Client: The target is ribonuclease P protein component 2 from Aeropyrum, or possibly one domain of it, and the binder is a 77-residue minibinder.

Target sequence: MRLRRLAGRRPRRRYVAFEVLSLDGPPPGKGEFEEALRGVYLKAFGAESLALARPRIVYYEEESGRGVVAVVRDYRYHILAALGLVRMAGGRRVLVVPLRTSGTVKGALRAFRSPGAPGRGGV

Starting design: DNELDKRIEQTAKEIAKIGEELSDEELEKALVKAYEKAKSEGYSDEDLLYLKVSMVAEADNYNEDFDYEVSSIVDKL

Backbone model:
């Protein structure tokens, strides 16, 4: 049975931009990273918290390890902690660096803008 | 550009809204069509990325697994 949303709305989301730094070759795949993140979250905060926080990777670039995870607003600090707890993903040692938290997708994606690009104005 | 940002956000919302009613094949066609239309209109790589991620994020407002369906298609674009 799927949960039915009250009034047709989900709780507000926050978006956390992050980078996965692989210590043992290329960054993990999206599914490998998502499984690792859910696993450390589960261990740290339990199954009820995980179900309520509902973290979802909405962007992940495997070449760079850059990604954005969506999370229920009230659990933004839990997901920040969980990101920092990931040490292994896809059999690789990793370091996860949270870069930016935003209430919008666009705000989170700004973490990945190149400084000094043409059209930004003076540097 | 604020006006382009609003257009991207609106496109993502509209596709997610109708996409829950579409078959898997129809959903894929709709997502690809929206992305290719934006590409043909000269959207920058940054704005195309914003469109793709917004489509996934808007799908997360619907049933439990719709965002996974959308991301499985969008990740190939």
């Amino acid at each position: 049975m799927r949960l039915r949303r009250l009034a047709g709305r989900r709780p507000r989301r926050r978006y956390v931009a992050f980078e996965v730094l692989s210590l043992d070759g290329p960054p993990p795949g999206k599914g490998e990273f998502e499984e690792a993140l859910r696993g450390v979250y589960l261990k740290a905060f339990g199954a009820e918290s995980l179900a309520l926080a509902r973290p979802r990777i909405v962007y992940y670039e495997e070449e760079s390890g850059r990604g954005v995870v969506a999370v229920v607003r009230d659990y933004r600090y839990h997901i920040l902690a969980a990101l920092g707890l990931v040490r292994m993903a896809g059999g690789r040692r990793v370091l996860v660096v949270p870069l930016r938290t935003s209430g919008t997708v666009k705000g989170a994606l700004r973490a990945f803008r190149s400084p000094g690009a043409p059209g930004r104005g003076g540097v | 550009d604020n006006e382009l940002d609003k257009r991207i956000e609106q496109t993502a919302k509209e596709i997610a809204k109708i996409g829950e009613e579409l078959s898997d094949e129809e959903l894929e066609k709709a997502l690809v069509k929206a992305y290719e239309k934006a590409k043909s209109e000269g959207y920058s790589d940054e704005d195309l990325l914003y469109l793709k991620v917004s489509m996934v994020a808007e799908a997360d407002n619907y049933n439990e697994d719709f965002d996974y369906e959308v991301s499985s298609i969008v990740d190939k674009l």

How does the design sit?

Consultant: All structures and binding effects here are model predictions, not experimental findings. Binder helix 3 lays Leu49, Tyr50, Val53 and Val56 across the target's strand residues Val58 and Tyr59 and helix residues Val105 and Leu109. Around this nonpolar patch, the binder's acidic side chains pair with the target's Arg13, Lys30, Arg54, Arg56, Lys106 and Arg113. Each variant mutates the binder and is compared with the best design so far, the reference.

Client: Take Ile15Val, Tyr50His and Asp67Met. Ile15 has no steady target contact, Tyr50 rests on target Val105, Lys106 and Leu109, and Asp67 pairs with target Arg56. Is predicted binding more or less avid?

Consultant: More avid, the predictions suggest, so this becomes the reference. Val15 stays uninvolved, His50 keeps Val105 and Lys106, and Met67 lies against Arg56. The pose shifts: binder Asp60 gains a salt bridge to Arg56, and binder Asn61 and the Ala57 backbone hydrogen-bond to target Arg13, while binder Tyr68 leaves Arg56. Better seating on these arginines may explain the gain, though no single mutation can be credited.

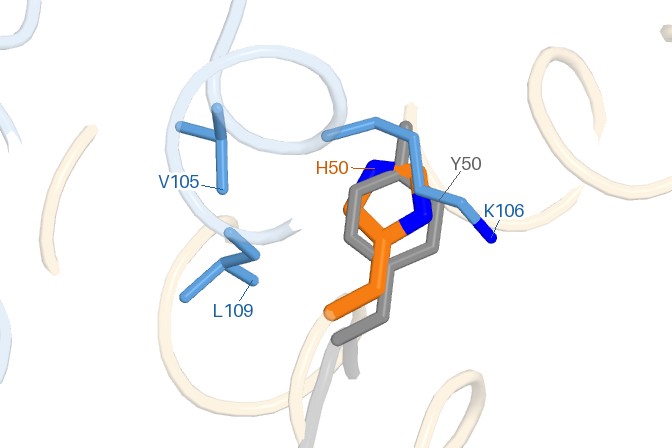
Tyr50His beside target Val105, Lys106 and Leu109, with the old side chain gray, the new one orange and target residues blue. Here and below, any dashes link polar atoms that lie close in one sampled model; the text goes by what most predictions agree on, which may be fewer bonds.

Client: Glu9 grazes target Val105, and Glu46 forms a salt bridge with target Arg113. Is Glu9Lys with Glu46Leu a predicted improvement?

Consultant: No, a step backward. Lys9 finds no steady partner, and Leu46 touches Arg113 without the charge pairing. Making the binder more positive against a basic surface may be the cost.

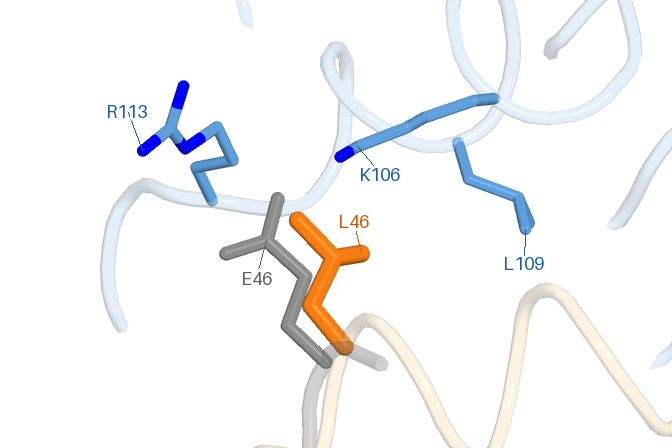
Glu46Leu with target Lys106, Leu109 and Arg113.

Client: Consider Asp5Leu, Val56Ile, Glu64Asn and Asp75Arg. The three acids pair with target Lys106, Arg56 and Lys30 respectively, and Val56 sits on target Val58. Is this variant predicted to bind less well than the reference?

Consultant: Yes, much weaker binding is predicted. No reliable pose emerges, so new contacts cannot be read. Removing salt bridges across the interface is a plausible cause.

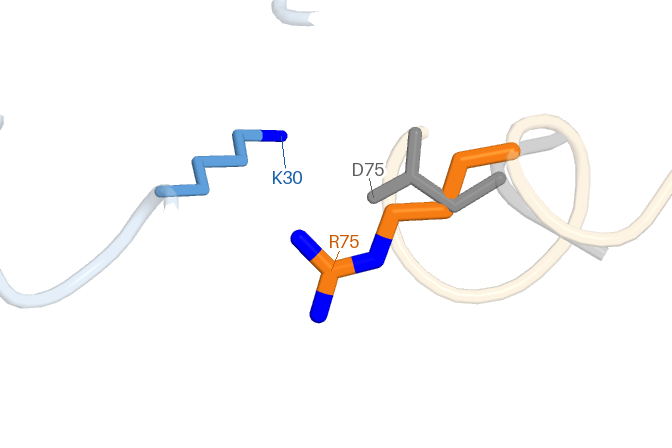
Asp75Arg near target Lys30, with the variant overlaid on the reference pose.

Client: Glu9 skims target Val105, and Met67 leans on target Arg56. Do Glu9Ala and Met67Arg make a better binder?

Consultant: No, a far worse one is predicted. Ala9 has no steady contact. Arg67 reaches target Glu34 and the backbone of target Ile57, but brings its positive charge close to Arg56. That repulsion may outweigh the new bonds.

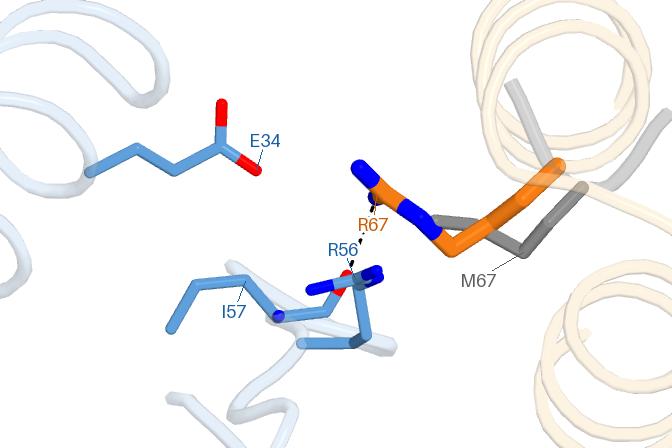
Met67Arg among target Glu34, Arg56 and Ile57.

Client: Now Asp5Arg, His50Tyr, Glu58Ser and Met67Glu. On the target, Asp5 pairs with Lys106, His50 touches Val105 and Lys106, Glu58 brushes Arg10, and Met67 meets Arg56. Is modelled binding more or less avid?

Consultant: Far less avid in the prediction, with no trustworthy pose. Arg5 could repel Lys106, but the other mutations may contribute.

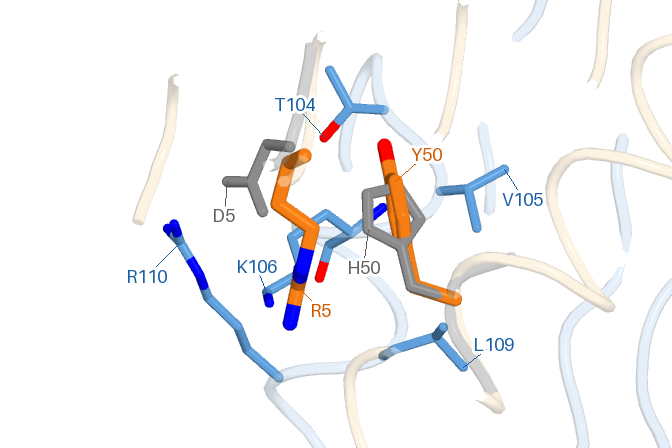
His50Tyr and Asp5Arg near target Val105, Lys106 and Leu109, overlaid on the reference pose.

Client: Asp5 pairs with target Lys106, Asp60 with target Arg13, Arg54 and Arg56, and Glu64 with Arg56 too. Are Asp5Glu, Asp60Asn and Glu64Gln predicted to improve on the reference?

Consultant: No, a large step backward. Glu5 touches Lys106 without a salt bridge. Asn60 and Gln64 still hydrogen-bond to Arg56, but their charge pairings vanish, as does binder Ala57's bond to Arg13. Since these amides roughly preserve shape, the arginine cluster probably needs negative charge.

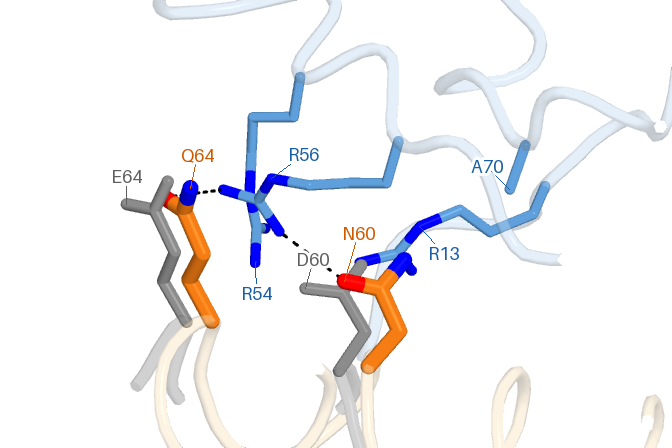
Asp60Asn and Glu64Gln with target Arg13, Arg54 and Arg56.

Client: Glu9 lies at the edge of target Val105, and Ala57's backbone bonds to target Arg13. Is Glu9Lys with Ala57Leu expected to bind less well?

Consultant: Yes, the predicted binding is much weaker. Lys9 again has no partner. Leu57 contacts target Tyr15 and Val58, but the backbone bond goes, and binder Val53 loses target Leu109. The larger side chain may prop helix 3 away from the surface.

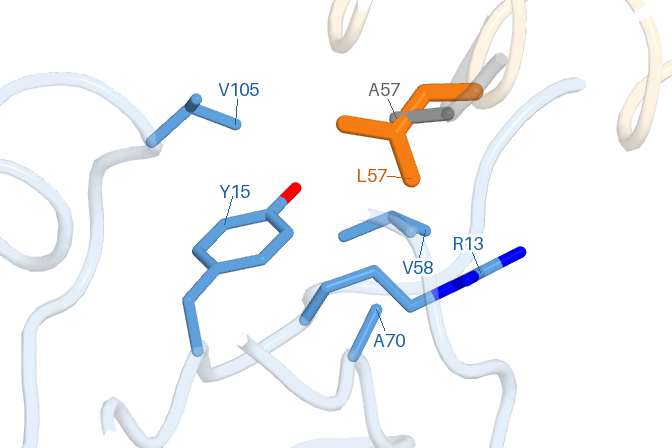
Ala57Leu with target Arg13, Tyr15, Val58 and Val105.

Client: What about Asp5Arg, Glu9Asp, Tyr62Met and Glu64Lys? Asp5 and Glu64 pair with target Lys106 and Arg56, while Glu9 and Tyr62 only graze target Val105 and Arg10. Is this a better binder?

Consultant: No, it is predicted to be far worse, and its placement is uncertain. The charge reversals at 5 and 64 probably turn attraction into repulsion.

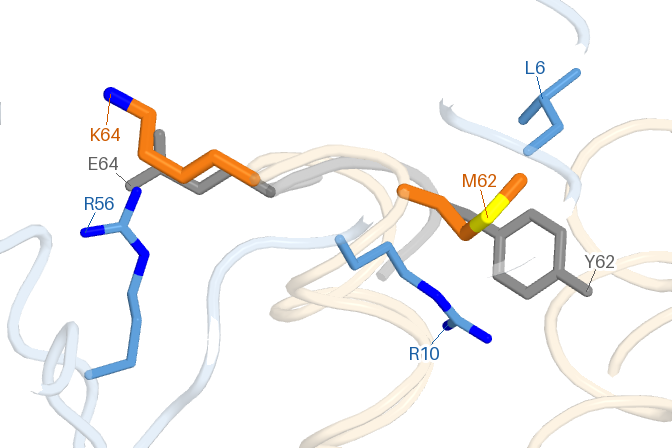
Glu64Lys and Tyr62Met with target Leu6, Arg10 and Arg56.

Client: Asn61 touches target Arg10 and hydrogen-bonds to target Arg13, while Tyr68 has no steady contact. After Asn61Glu and Tyr68Arg, is computed binding more or less avid?

Consultant: More avid, the predictions suggest, and this becomes the reference. Glu61 lies against both arginines and forms a salt bridge with Arg13, while Arg68 pairs with target Glu34. Each matches a local opposite charge, so either or both may help.

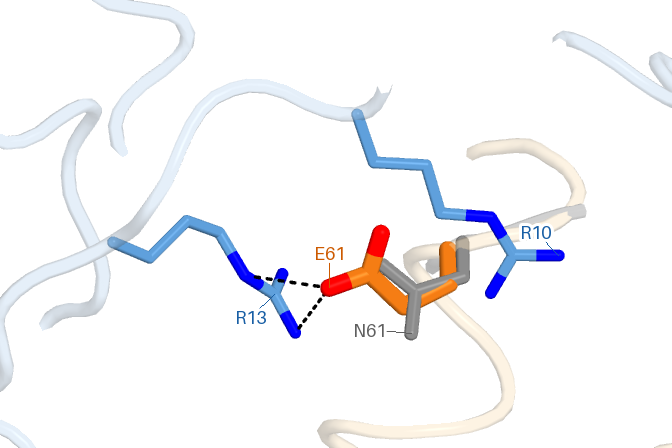
Asn61Glu beside target Arg10 and Arg13.

Client: Take Glu20Arg, Leu22Ile, Glu46Phe and Glu69Met. Glu20 and Leu22 make backbone hydrogen bonds with target Arg2, Glu20 also touches target Arg4, and Glu46 and Glu69 pair with target Arg113 and Arg2. Is an improvement predicted?

Consultant: No, roughly equal, so the reference stays. Ile22 keeps its bond, Arg20 only skims Arg4, and Met69 loses contact. Phe46 spreads over target Lys106, Leu109, Arg110 and Arg113, and that broader packing may offset the lost salt bridges.

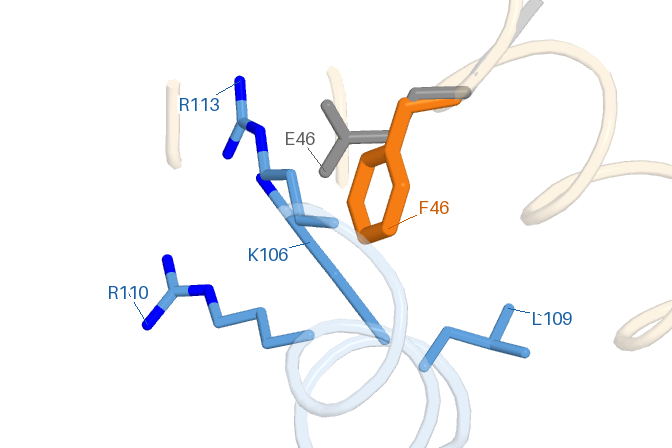
Glu46Phe with target Lys106, Leu109, Arg110 and Arg113.

Client: Ser23 and Leu27 both brush target Arg2, and Glu46 pairs with target Arg113. Is the variant with Ser23Val, Leu27Lys and Glu46Trp predicted to bind less well?

Consultant: Yes, far weaker binding is predicted, without a dependable pose. Tryptophan may be too bulky where phenylalanine fits, or Lys27 may disturb the binder's fold. The contacts cannot decide.

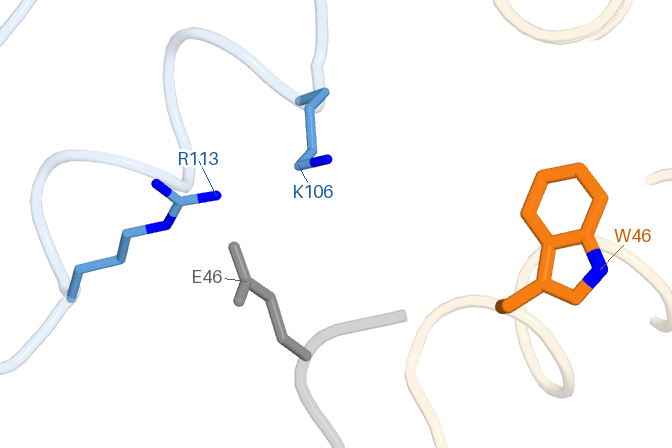
Glu46Trp near target Lys106 and Arg113, overlaid on the reference pose.

Client: Glu21 pairs with target Arg4, Asp60 with target Arg13 and Arg56, and Phe66 rests on target Arg2. Do Glu21Gln, Asp60Tyr and Phe66Glu make a better binder?

Consultant: No, a much worse one is predicted. Gln21 and Glu66 lose contact, and Tyr60 lies on target Arg56 and Val58 without salt bridges. Binder Arg68 also loses target Glu34, and binder Glu46 its packing on target Arg113. A ring seems a poor substitute for charge at 60, though the other losses may count.

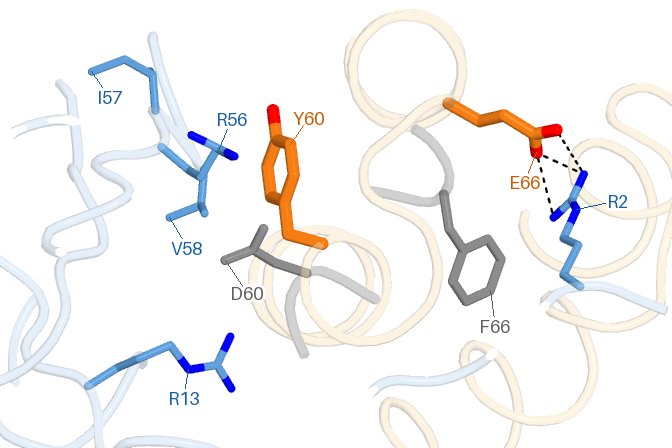
Asp60Tyr and Phe66Glu with target Arg2, Arg13, Arg56 and Val58.

Client: Consider Asn2Lys, Glu20Ala, Asp24Ser and Ala30Glu. Asn2 and Ala30 have no steady target contact, Glu20 meets target Arg2 and Arg4, and Asp24 pairs with Arg2. Is modelled binding more or less avid?

Consultant: More avid in the prediction, making this the reference. The pose shifts, Ala20 rests on Arg4, and Lys2, Ser24 and Glu30 have no steady partners. These contacts do not explain the gain, though the target's N-terminal stretch may settle more comfortably.

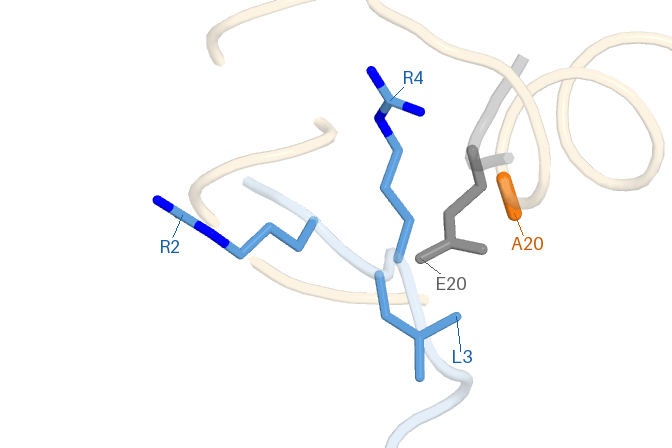
Glu20Ala beside target Arg2, Leu3 and Arg4.

Client: Now Asp47Tyr, His50Trp, Ser54Phe and Asp60Ser. On the target, Asp47 pairs with Lys106, His50 touches Val105 and Lys106, Ser54 grazes Val105, and Asp60 bridges Arg13 and Arg56. Is this a predicted improvement?

Consultant: No, a large step backward, with no credible pose. The big rings may crowd helix 3's contact face, and the acids at 47 and 60 are gone.

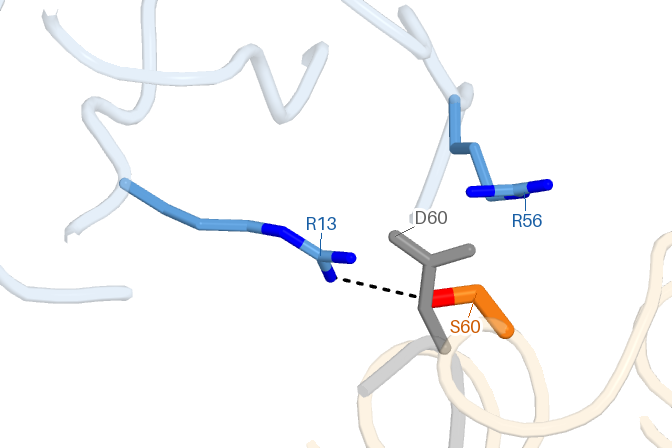
Asp60Ser with target Arg13 and Arg56.

Client: Asp47, Arg68 and Glu69 pair with target Lys106, Glu34 and Arg4 respectively, and His50 lies on target Val105 and Lys106. Is the variant with Asp47Glu, His50Asn, Arg68Ser and Glu69Gln expected to bind less well?

Consultant: Yes, the predicted binding is much weaker. The pose shifts, Asn50 keeps only Lys106, and the other new residues lose contact. The missing salt bridges and reduced packing probably add up. Even Glu47, which keeps its charge, misses the lysine.

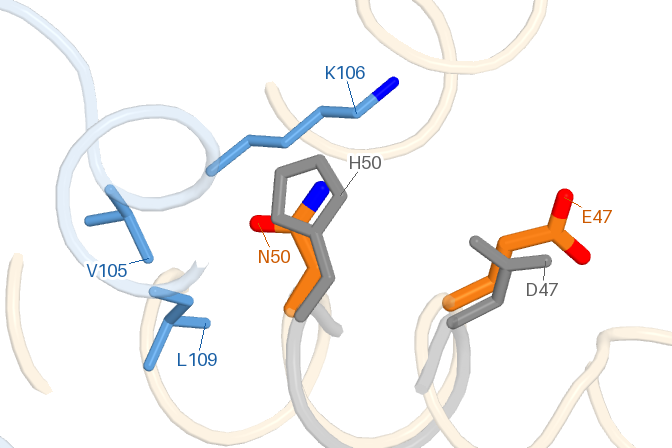
His50Asn and Asp47Glu with target Val105, Lys106 and Leu109.

Client: His50 contacts target Val105 and Lys106, Glu61 touches target Arg10 and pairs with target Arg13, and Met67 covers target Arg56. Do His50Phe, Glu61Asn and Met67Ser make a better binder?

Consultant: No, a worse one is predicted. Phe50 keeps the same partners. Asn61 hydrogen-bonds to Arg13 and, backbone to backbone, to target Ala7, while Ser67 loses Arg56. The lost charge at 61 and packing at 67 are the likelier causes.

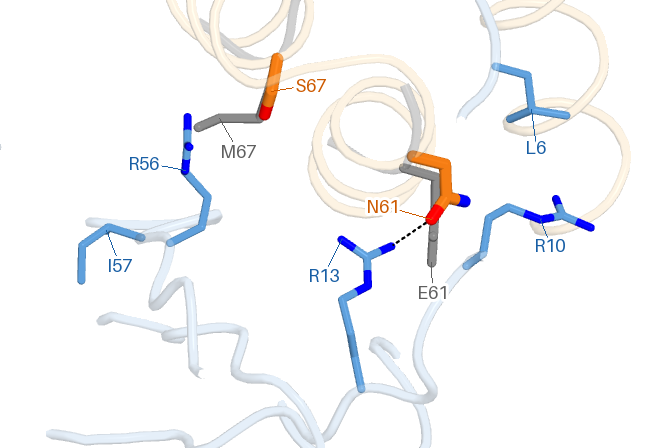
Glu61Asn and Met67Ser with target Arg10, Arg13 and Arg56.

Client: Take Leu22Val, Asp65Ile, Glu69Tyr and Asp75Tyr. Leu22, Asp65 and Asp75 lightly touch target Arg4, Met1 and Lys30 respectively, and Glu69 pairs with Arg4. Is computed binding more or less avid?

Consultant: Far less avid, the predictions indicate. Val22 skims Met1, while Ile65 and Tyr69 have no steady contact. Tyr75 lies on target Tyr59 and hydrogen-bonds to the backbone of target Val58 and Tyr60, but binder Asp47 loses target Lys106. The new contacts apparently cannot compensate for the lost negative charge.

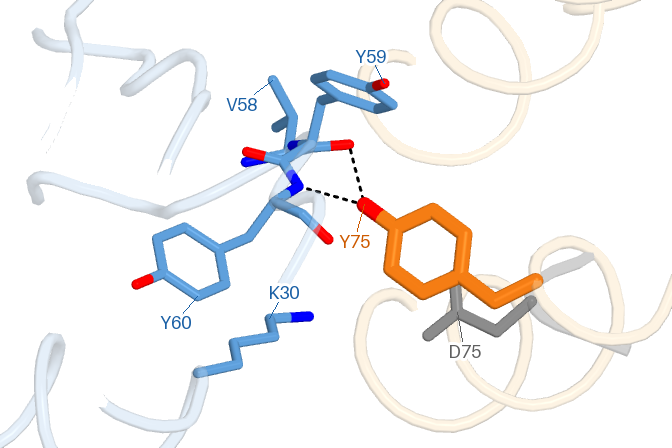
Asp75Tyr with target Lys30, Val58, Tyr59 and Tyr60.

Client: Which design is best overall?

Consultant: The one carrying Asn2Lys, Ile15Val, Glu20Ala, Asp24Ser, Ala30Glu, Tyr50His, Asn61Glu, Asp67Met and Tyr68Arg. It is predicted to bind far better than the start, with a confidently modelled interface.

Final design: DKELDKRIEQTAKEVAKIGAELSSEELEKELVKAYEKAKSEGYSDEDLLHLKVSMVAEADEYNEDFMREVSSIVDKL

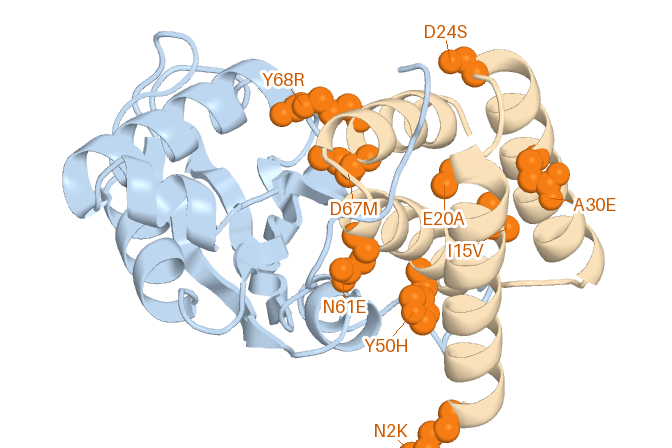
The final complex, with the target pale blue, the binder pale orange and side chains that differ from the start as orange spheres.

Client: What does this target want from a binder?

Consultant: The predictions favor a close-fitting helix 3 surrounded by matched charges, although the grouped mutations leave individual contributions uncertain. Binder Leu49, Val53 and Val56 cover the target's Val58, Tyr59, Val105 and Leu109, with a modest ring, His50, alongside and a small Ala57. Binder Asp60, Glu61 and Glu64 supply negative charge to target Arg13 and Arg56, and Met67 adds uncharged packing on Arg56.

At the edges, binder Asp5 and Asp47 suit target Lys106, and binder Glu69 suits target Arg4. Position 46 takes glutamate for target Arg113, with phenylalanine apparently tolerated. Positive charge has a place at binder 68, opposite target Glu34. The predictions argue against positive residues at binder 5, 64 or 67, neutralizing 60, and crowding helix 3 with bulky side chains.